# Nanobody design against a YcfA family protein from Cyanophyceae

Target sequence: MPTLKLFKVGKLSKLIQKLLSRPPEARFEDVRYVLESFGYVEIRSRGSHHAFENDAGDIIIIPKKGGKKVKRTYLEEIIKLLNLENWKDDNK

Starting nanobody, numbered sequentially along the chain: QLQLVESGGGLVQAGGSMRLSCAASGTFDVYLMGWHRQAPGKQRELVAKILLKRIIYDDSVKGRFTISRDNTKNTVYLQMNSLKVEDTAVYYCAARTKDDIGKEYWGQGTQVTVSS

Computed backbone of the complex, before any changes:
């Protein structure tokens, strides 16, 4: 039987796995946490659009639905942008 | 429209120093200001920028150039020390505003010539 690992699965790893399941929507706070973990800073624009920019000058704009949610279409953009399918999940 | 007014530039001997300035006009909420340069026959390249509070330098200028910003004046400065002939280029001020996400504004450029 596989031995239960004694270390705790990190918040980032759990959120990345959740995004990779491609849910219909995710909480904006979770999306922000993932983007910030990858070196993006939030640049809040007028009209409820949330822009994020990294040191290389890459920008992604995340519209919020209902003030708190991010739709699957934008989650898929984030998965591609951050190359999450190839992210190393062994930061154990 | 946001306008960027550059000043400074000119001729300087290698090993010398020069300071560039760029002021953003209007009441725009500028969150990024920086400098790019383009040498003859080369592509425009980043020199330095300030993104909110984060400062980013190209490796070729680290330790020699210092970027700073006066938030009360929407003005960015580039202090260039230990200048080399390879620093010869047209230097452009660039800025991004929260008012128009996705648009980048450019100055007209100022020539910096470093003679040996």

All structures and binding effects described here were computed and would need confirming by experiment.

(1) Changing binder leucine 52 to isoleucine and isoleucine 56 to tyrosine gave a variant that ranked far below the starting design, which served as the first reference. These CDR2 residues had rested against target Val41 and Asp55, respectively, and the variant could not be placed reliably on the target. Either the altered branching or the bulky ring may have spoiled the fit.

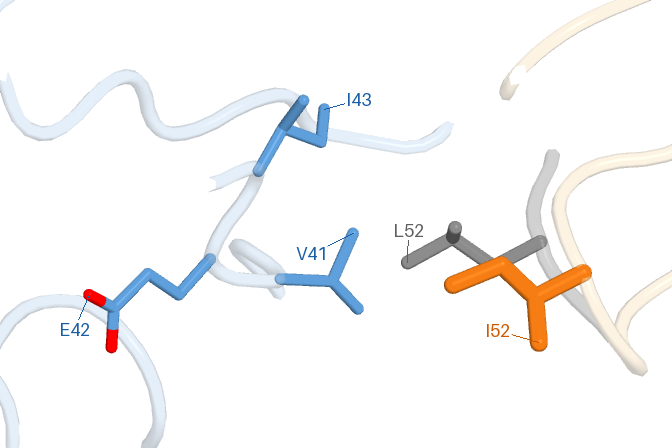
Leucine 52 to isoleucine, overlaid on the reference pose near target Val41, Glu42 and Ile43, with the old side chain gray, the new one orange and the target blue. Each close-up shows one of several predicted models, with close polar atoms joined by dashes; the discussion ignores those that don't recur across predictions.

(2) Phenylalanine 28 to leucine with glycine 102 to tyrosine ranked higher and became the reference. In CDR3, Tyr102 packed against target Ile59, which glycine had only grazed, while position 28 in CDR1 made no lasting contact in either form. Covering Ile59 plausibly helped, although neither change was tested alone. Binder Leu52 also reached target Ile43, and binder Lys98 traded packing on Ile43 for backbone hydrogen bonds to target Arg44 and Arg46. Contacts with target Gly57 and Ala51 were lost.

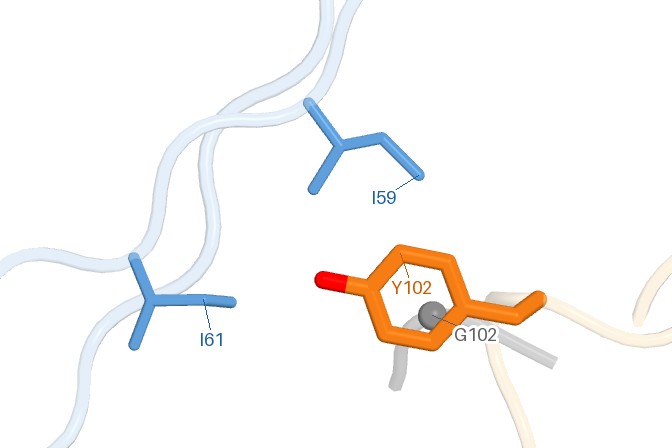
Glycine 102 to tyrosine, beside target Ile59 and Ile61.

(3) Methionine 33 to tyrosine with lysine 98 to tryptophan was expected to reduce affinity greatly. Met33 had made no stable target contact, Lys98 had bonded through its backbone, and no dependable complex emerged once both were aromatic. Either large ring could have distorted its loop.

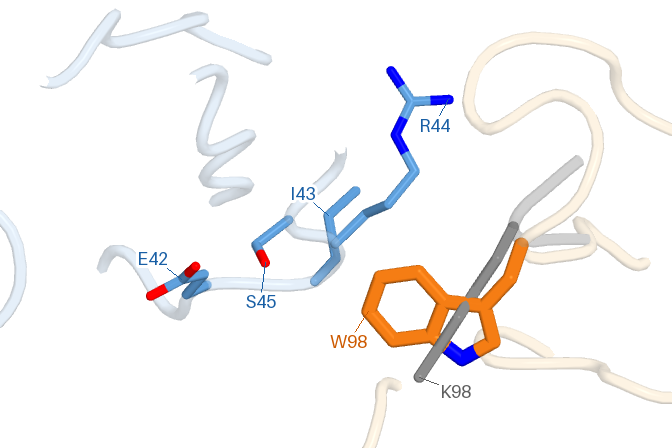
Lysine 98 to tryptophan, overlaid on the reference pose near target Glu42 through Ser45.

(4) Tyrosine 31 to methionine, leucine 32 to glycine and isoleucine 56 to histidine together ranked far lower, leaving the binding position uncertain. Tyr31 in CDR1 had packed against target Ile43 and hydrogen-bonded to target Glu53, a bond that methionine's side chain cannot supply. A looser loop at Gly32, or poorer packing of His56 against target Asp55, may also have contributed.

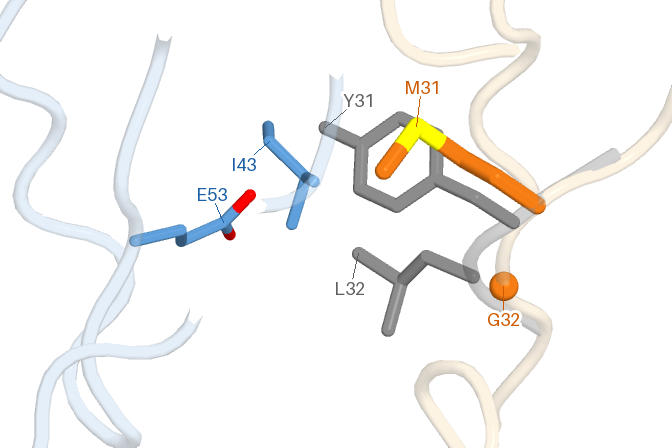
Tyrosine 31 to methionine and leucine 32 to glycine, overlaid near target Ile43 and Glu53.

(5) With tyrosine 31 to valine, aspartate 99 to glutamine and isoleucine 101 to tyrosine, predicted affinity fell sharply. Ile101 had nestled against target Ile43, Arg44 and Ile59, whereas Asp99 had only brushed target Arg44 and Arg46. The new model was too uncertain to read, but crowding at 101 and the missing hydroxyl at 31 were plausible causes.

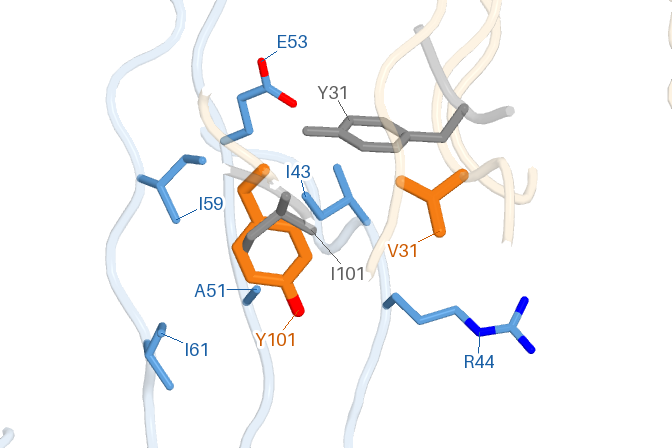
Isoleucine 101 to tyrosine and tyrosine 31 to valine, near target Ile43, Arg44, Glu53 and Ile59.

(6) Arginine 54 to glutamate with lysine 98 to tryptophan ranked much lower and gave no trustworthy complex. Arg54 in CDR2 had formed a salt bridge with target Asp55 and a hydrogen bond to the backbone of target Gly39. Glutamate would probably repel Asp55, though its effect could not be separated from the tryptophan's.

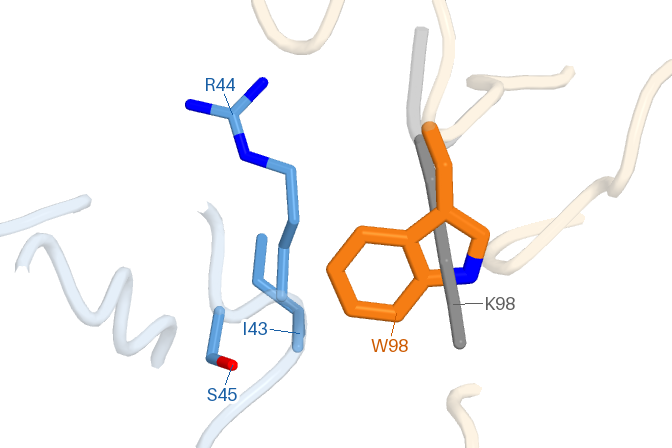
Lysine 98 to tryptophan, overlaid near target Ile43, Arg44 and Ser45.

(7) Arginine 54 to tyrosine alone was expected to reduce affinity severely. The binder no longer had a well-defined placement, which suggested that a neutral ring could not replace arginine's charged, hydrogen-bonding tip at target Asp55 and Gly39.

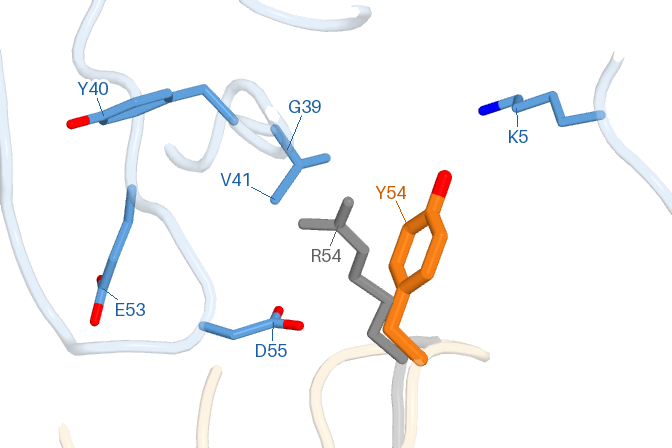
Arginine 54 to tyrosine, overlaid near target Gly39, Val41 and Asp55.

(8) Arginine 96 to lysine was expected to enhance affinity, and this variant became the reference. The CDR3 salt bridge to target Glu53 survived, and binder Tyr31 gained packing against the same glutamate. Lysine's smaller charged group may have let the two binder residues share Glu53 more comfortably.

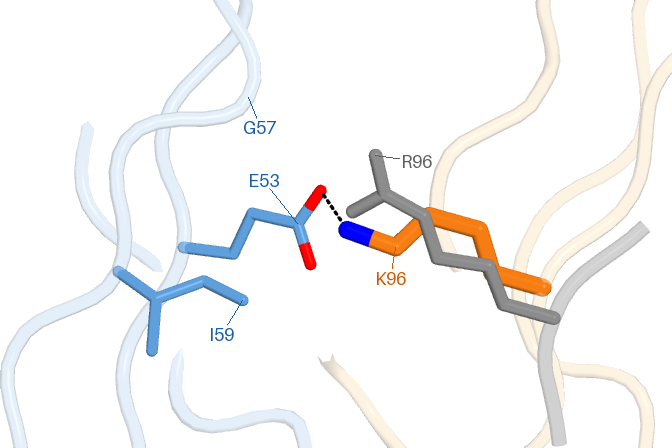
Arginine 96 to lysine, beside target Glu53, Gly57 and Ile59.

(9) Valine 30 to isoleucine, isoleucine 56 to leucine and lysine 96 to arginine ranked far below the reference. Position 30 still had no regular target contact, Arg96 kept the bridge to target Glu53, and Leu56 only skimmed target Asp55, where isoleucine had packed. That looser contact and the reversal of the previous gain probably both mattered.

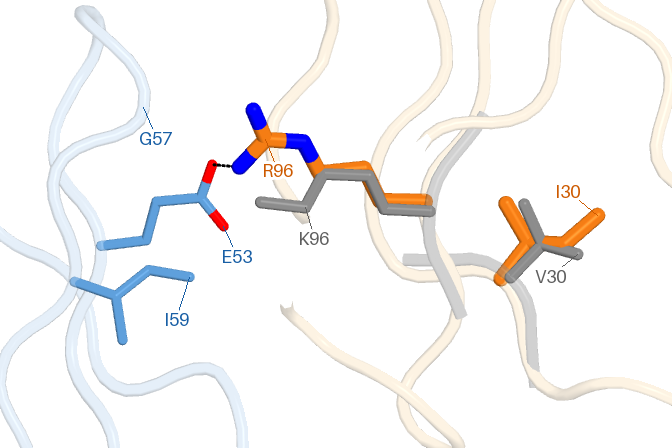
Lysine 96 to arginine and valine 30 to isoleucine, with target Glu53, Gly57 and Ile59.

(10) Leucine 32 to histidine, on its own, ranked much lower. Leu32 had made only glancing contact with target Glu53, yet the variant had no reliable binding geometry. The contacts did not explain so large an effect.

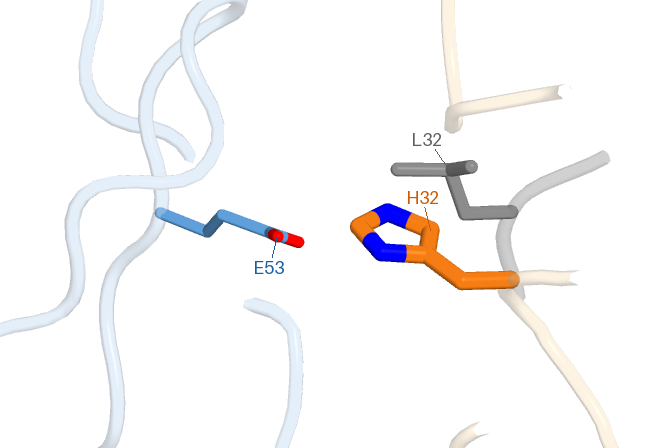
Leucine 32 to histidine, beside target Glu53.

(11) Changing isoleucine 101 to threonine brought a large drop in predicted affinity, and the complex could not be modelled with confidence. Smaller and more polar, threonine presumably filled the space among target Ile43, Arg44 and Ile59 less well.

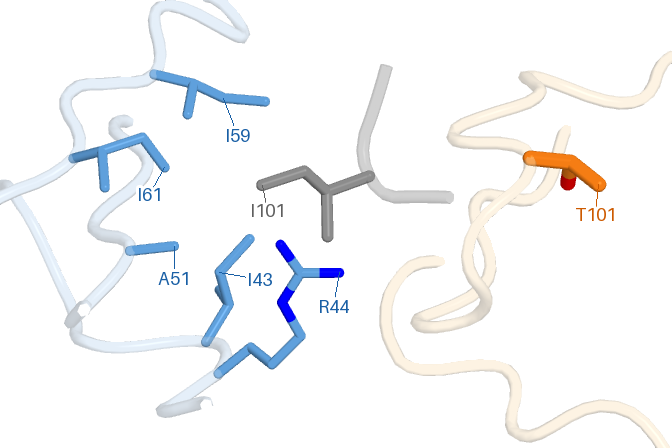
Isoleucine 101 to threonine, overlaid near target Ile43, Arg44 and Ile59.

(12) Tyrosine 31 to methionine with isoleucine 101 to serine ranked far lower, with no settled placement. The pair removed both the hydroxyl suited to target Glu53 and the hydrophobic bulk against target Ile43 and Ile59. Given variant 11, the serine alone might have been enough.

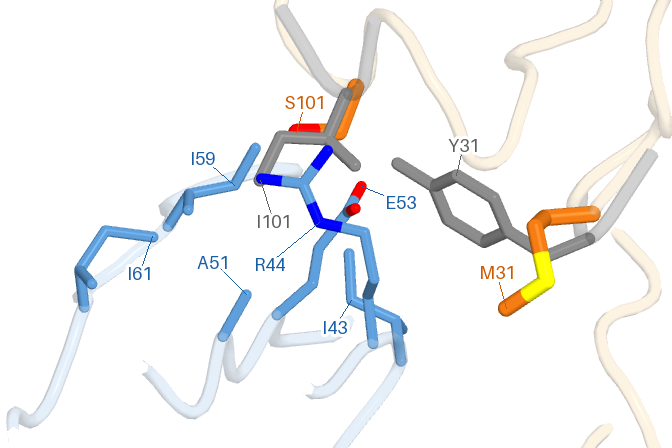
Isoleucine 101 to serine and tyrosine 31 to methionine, overlaid near target Ile43, Glu53 and Ile59.

(13) Valine 30 to isoleucine, leucine 32 to serine and lysine 98 to arginine ranked higher, and all three were carried into the new reference. Arg98 kept the backbone hydrogen bond to target Arg44 and added one to target Arg46. It also packed against Arg44 and bonded to the backbone of target Ile43. Neither Ile30 nor Ser32 touched the target consistently, so the added contacts along this strand were the likeliest explanation, though no change was isolated.

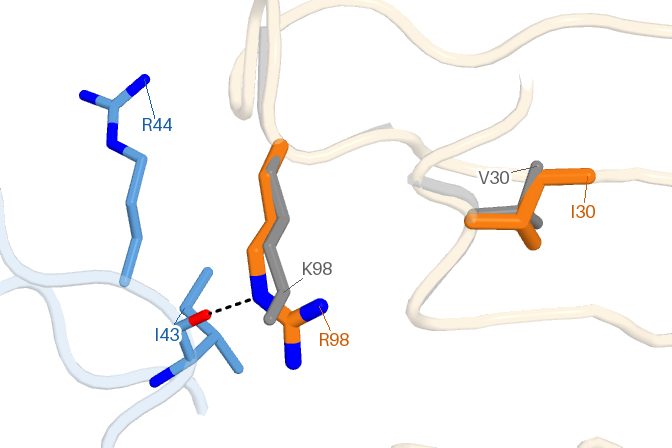
Lysine 98 to arginine and valine 30 to isoleucine, with target Ile43 and Arg44.

(14) Lysine 49 to asparagine, isoleucine 101 to valine and tyrosine 102 to valine were together expected to reduce affinity greatly. No credible arrangement was found. All three side chains became shorter, possibly costing Lys49's hydrogen bond to the backbone of target Asp55 as well as the CDR3 packing around target Ile59.

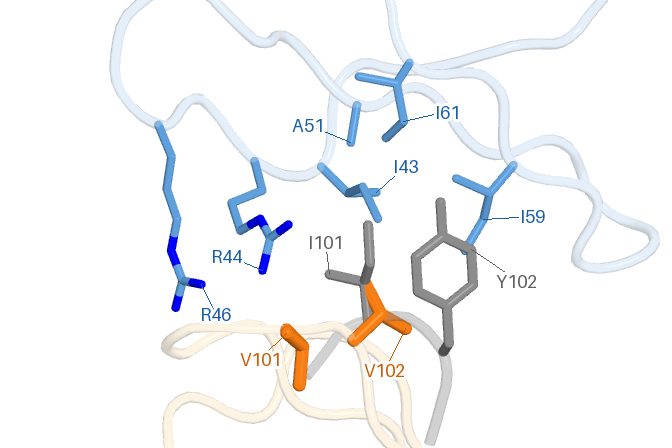
Isoleucine 101 to valine and tyrosine 102 to valine, overlaid near target Ile43, Ile59 and Ile61.

(15) The variant combining leucine 51 to threonine, leucine 52 to glutamine and arginine 98 to glycine ranked much lower, and its position on the target was unclear. Both leucines had covered target Val41, with Leu52 also reaching Ile43. Polar replacements probably suited that hydrophobic patch poorly, while glycine removed the side chain that had lain against target Arg44.

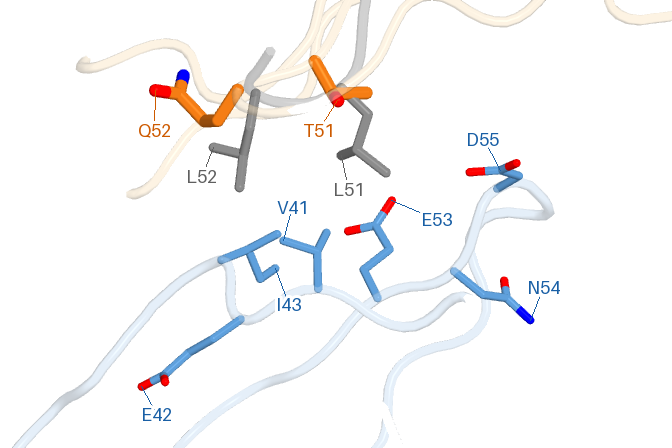
Leucine 51 to threonine and leucine 52 to glutamine, overlaid near target Val41, Ile43 and Glu53.

(16) Arginine 54 to tryptophan, arginine 98 to tryptophan and tyrosine 102 to phenylalanine ranked far lower. Each ring found packing: Trp54 on target Val41, Trp98 on target Ile43 and Arg44, and Phe102 on target Ile59 and Ile61. Binder Lys96 also gained a hydrogen bond to the backbone of target Gly57. However, the salt bridge and hydrogen bonds of the two arginines disappeared, and binder Leu52 left Val41. The new packing apparently could not make up for these losses.

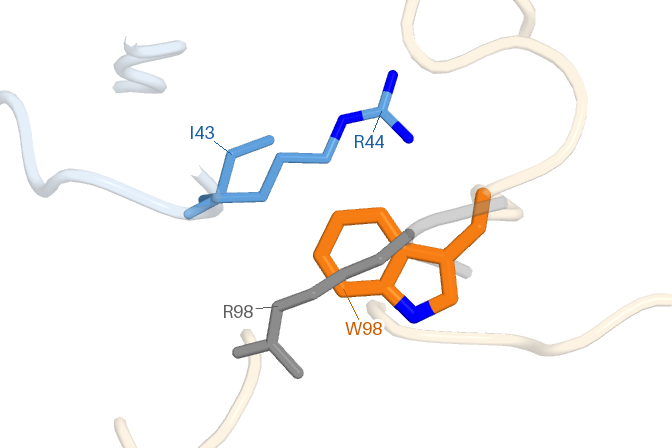
Arginine 98 to tryptophan, beside target Ile43 and Arg44.

(17) Tyrosine 102 to arginine was expected to reduce affinity steeply. Tyrosine had lain against target Ile59, and arginine yielded no convincing complex. Since the starting design had managed with glycine here, a charge beside this hydrophobic surface may have mattered more than the missing ring.

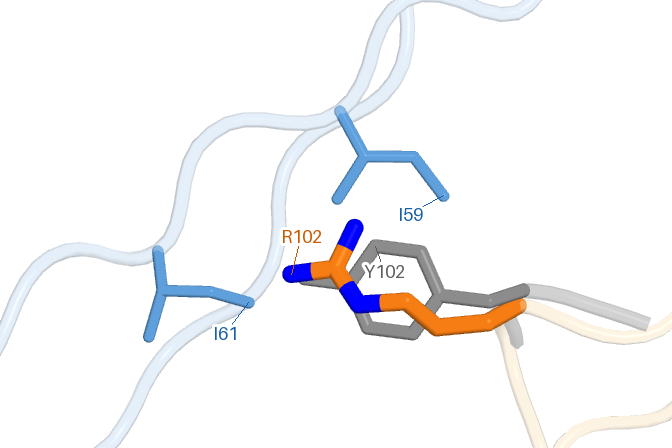
Tyrosine 102 to arginine, overlaid near target Ile59 and Ile61.

(18) Methionine 33 to phenylalanine with arginine 98 to lysine ranked far below the reference and could not be positioned reliably. Arg98 had engaged target Ile43, Arg44 and Arg46, but lysine had served in earlier references. As in variant 3, a ring at position 33 may therefore have disturbed the binder's own structure, even though Met33 had no persistent target contact.

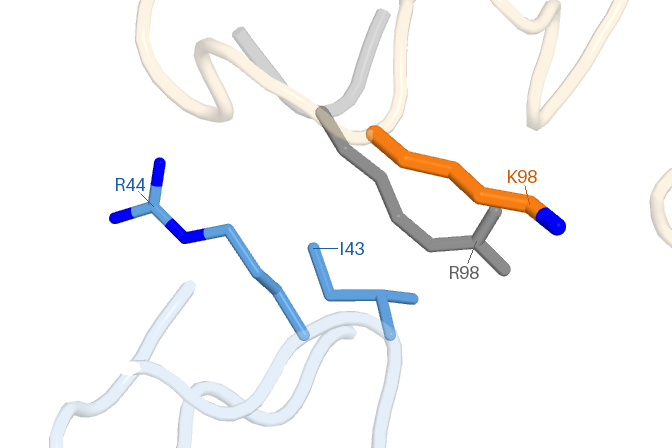
Arginine 98 to lysine, overlaid near target Ile43 and Arg44.

Variant 13 was the best design overall, ranking far above the start with a confidently predicted interface. It differed from the start by Leu28, Ile30, Ser32, Lys96, Arg98 and Tyr102.

Final sequence: QLQLVESGGGLVQAGGSMRLSCAASGTLDIYSMGWHRQAPGKQRELVAKILLKRIIYDDSVKGRFTISRDNTKNTVYLQMNSLKVEDTAVYYCAAKTRDDIYKEYWGQGTQVTVSS

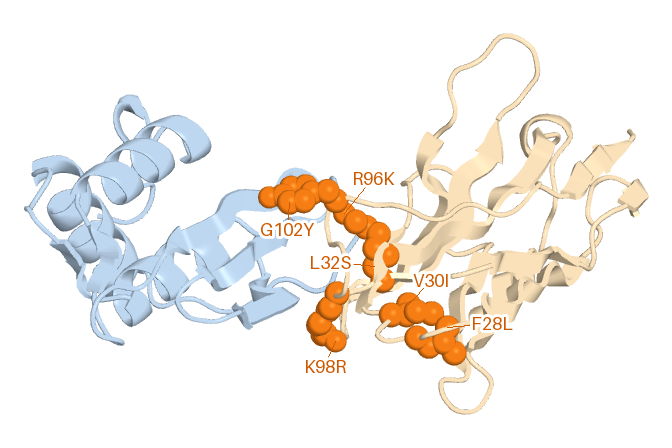
The final complex, with the target pale blue, the binder pale orange and the side chains changed from the start as orange spheres.

Overall, the predictions favored a binder that covered the target's hydrophobic strand residues while pairing with the nearby acids and backbone. The cover came from binder Leu51 and Leu52 over target Val41, an isoleucine at 101 between target Ile43 and Ile59, and a tyrosine at 102 against Ile59. On the polar side, binder Tyr31 and Lys96 shared target Glu53, binder Lys49 and Arg54 held target Asp55 with Ile56 packed alongside, and binder Arg98 hydrogen-bonded to target Ile43, Arg44 and Arg46.

Single changes gave the clearest evidence, favoring lysine over arginine at binder position 96 and disfavoring tyrosine at 54, threonine at 101, arginine at 102 and histidine at 32. Combined changes argued more tentatively against replacing Tyr31 or Ile56, making positions 51 and 52 polar, or placing large rings at 33 or 98.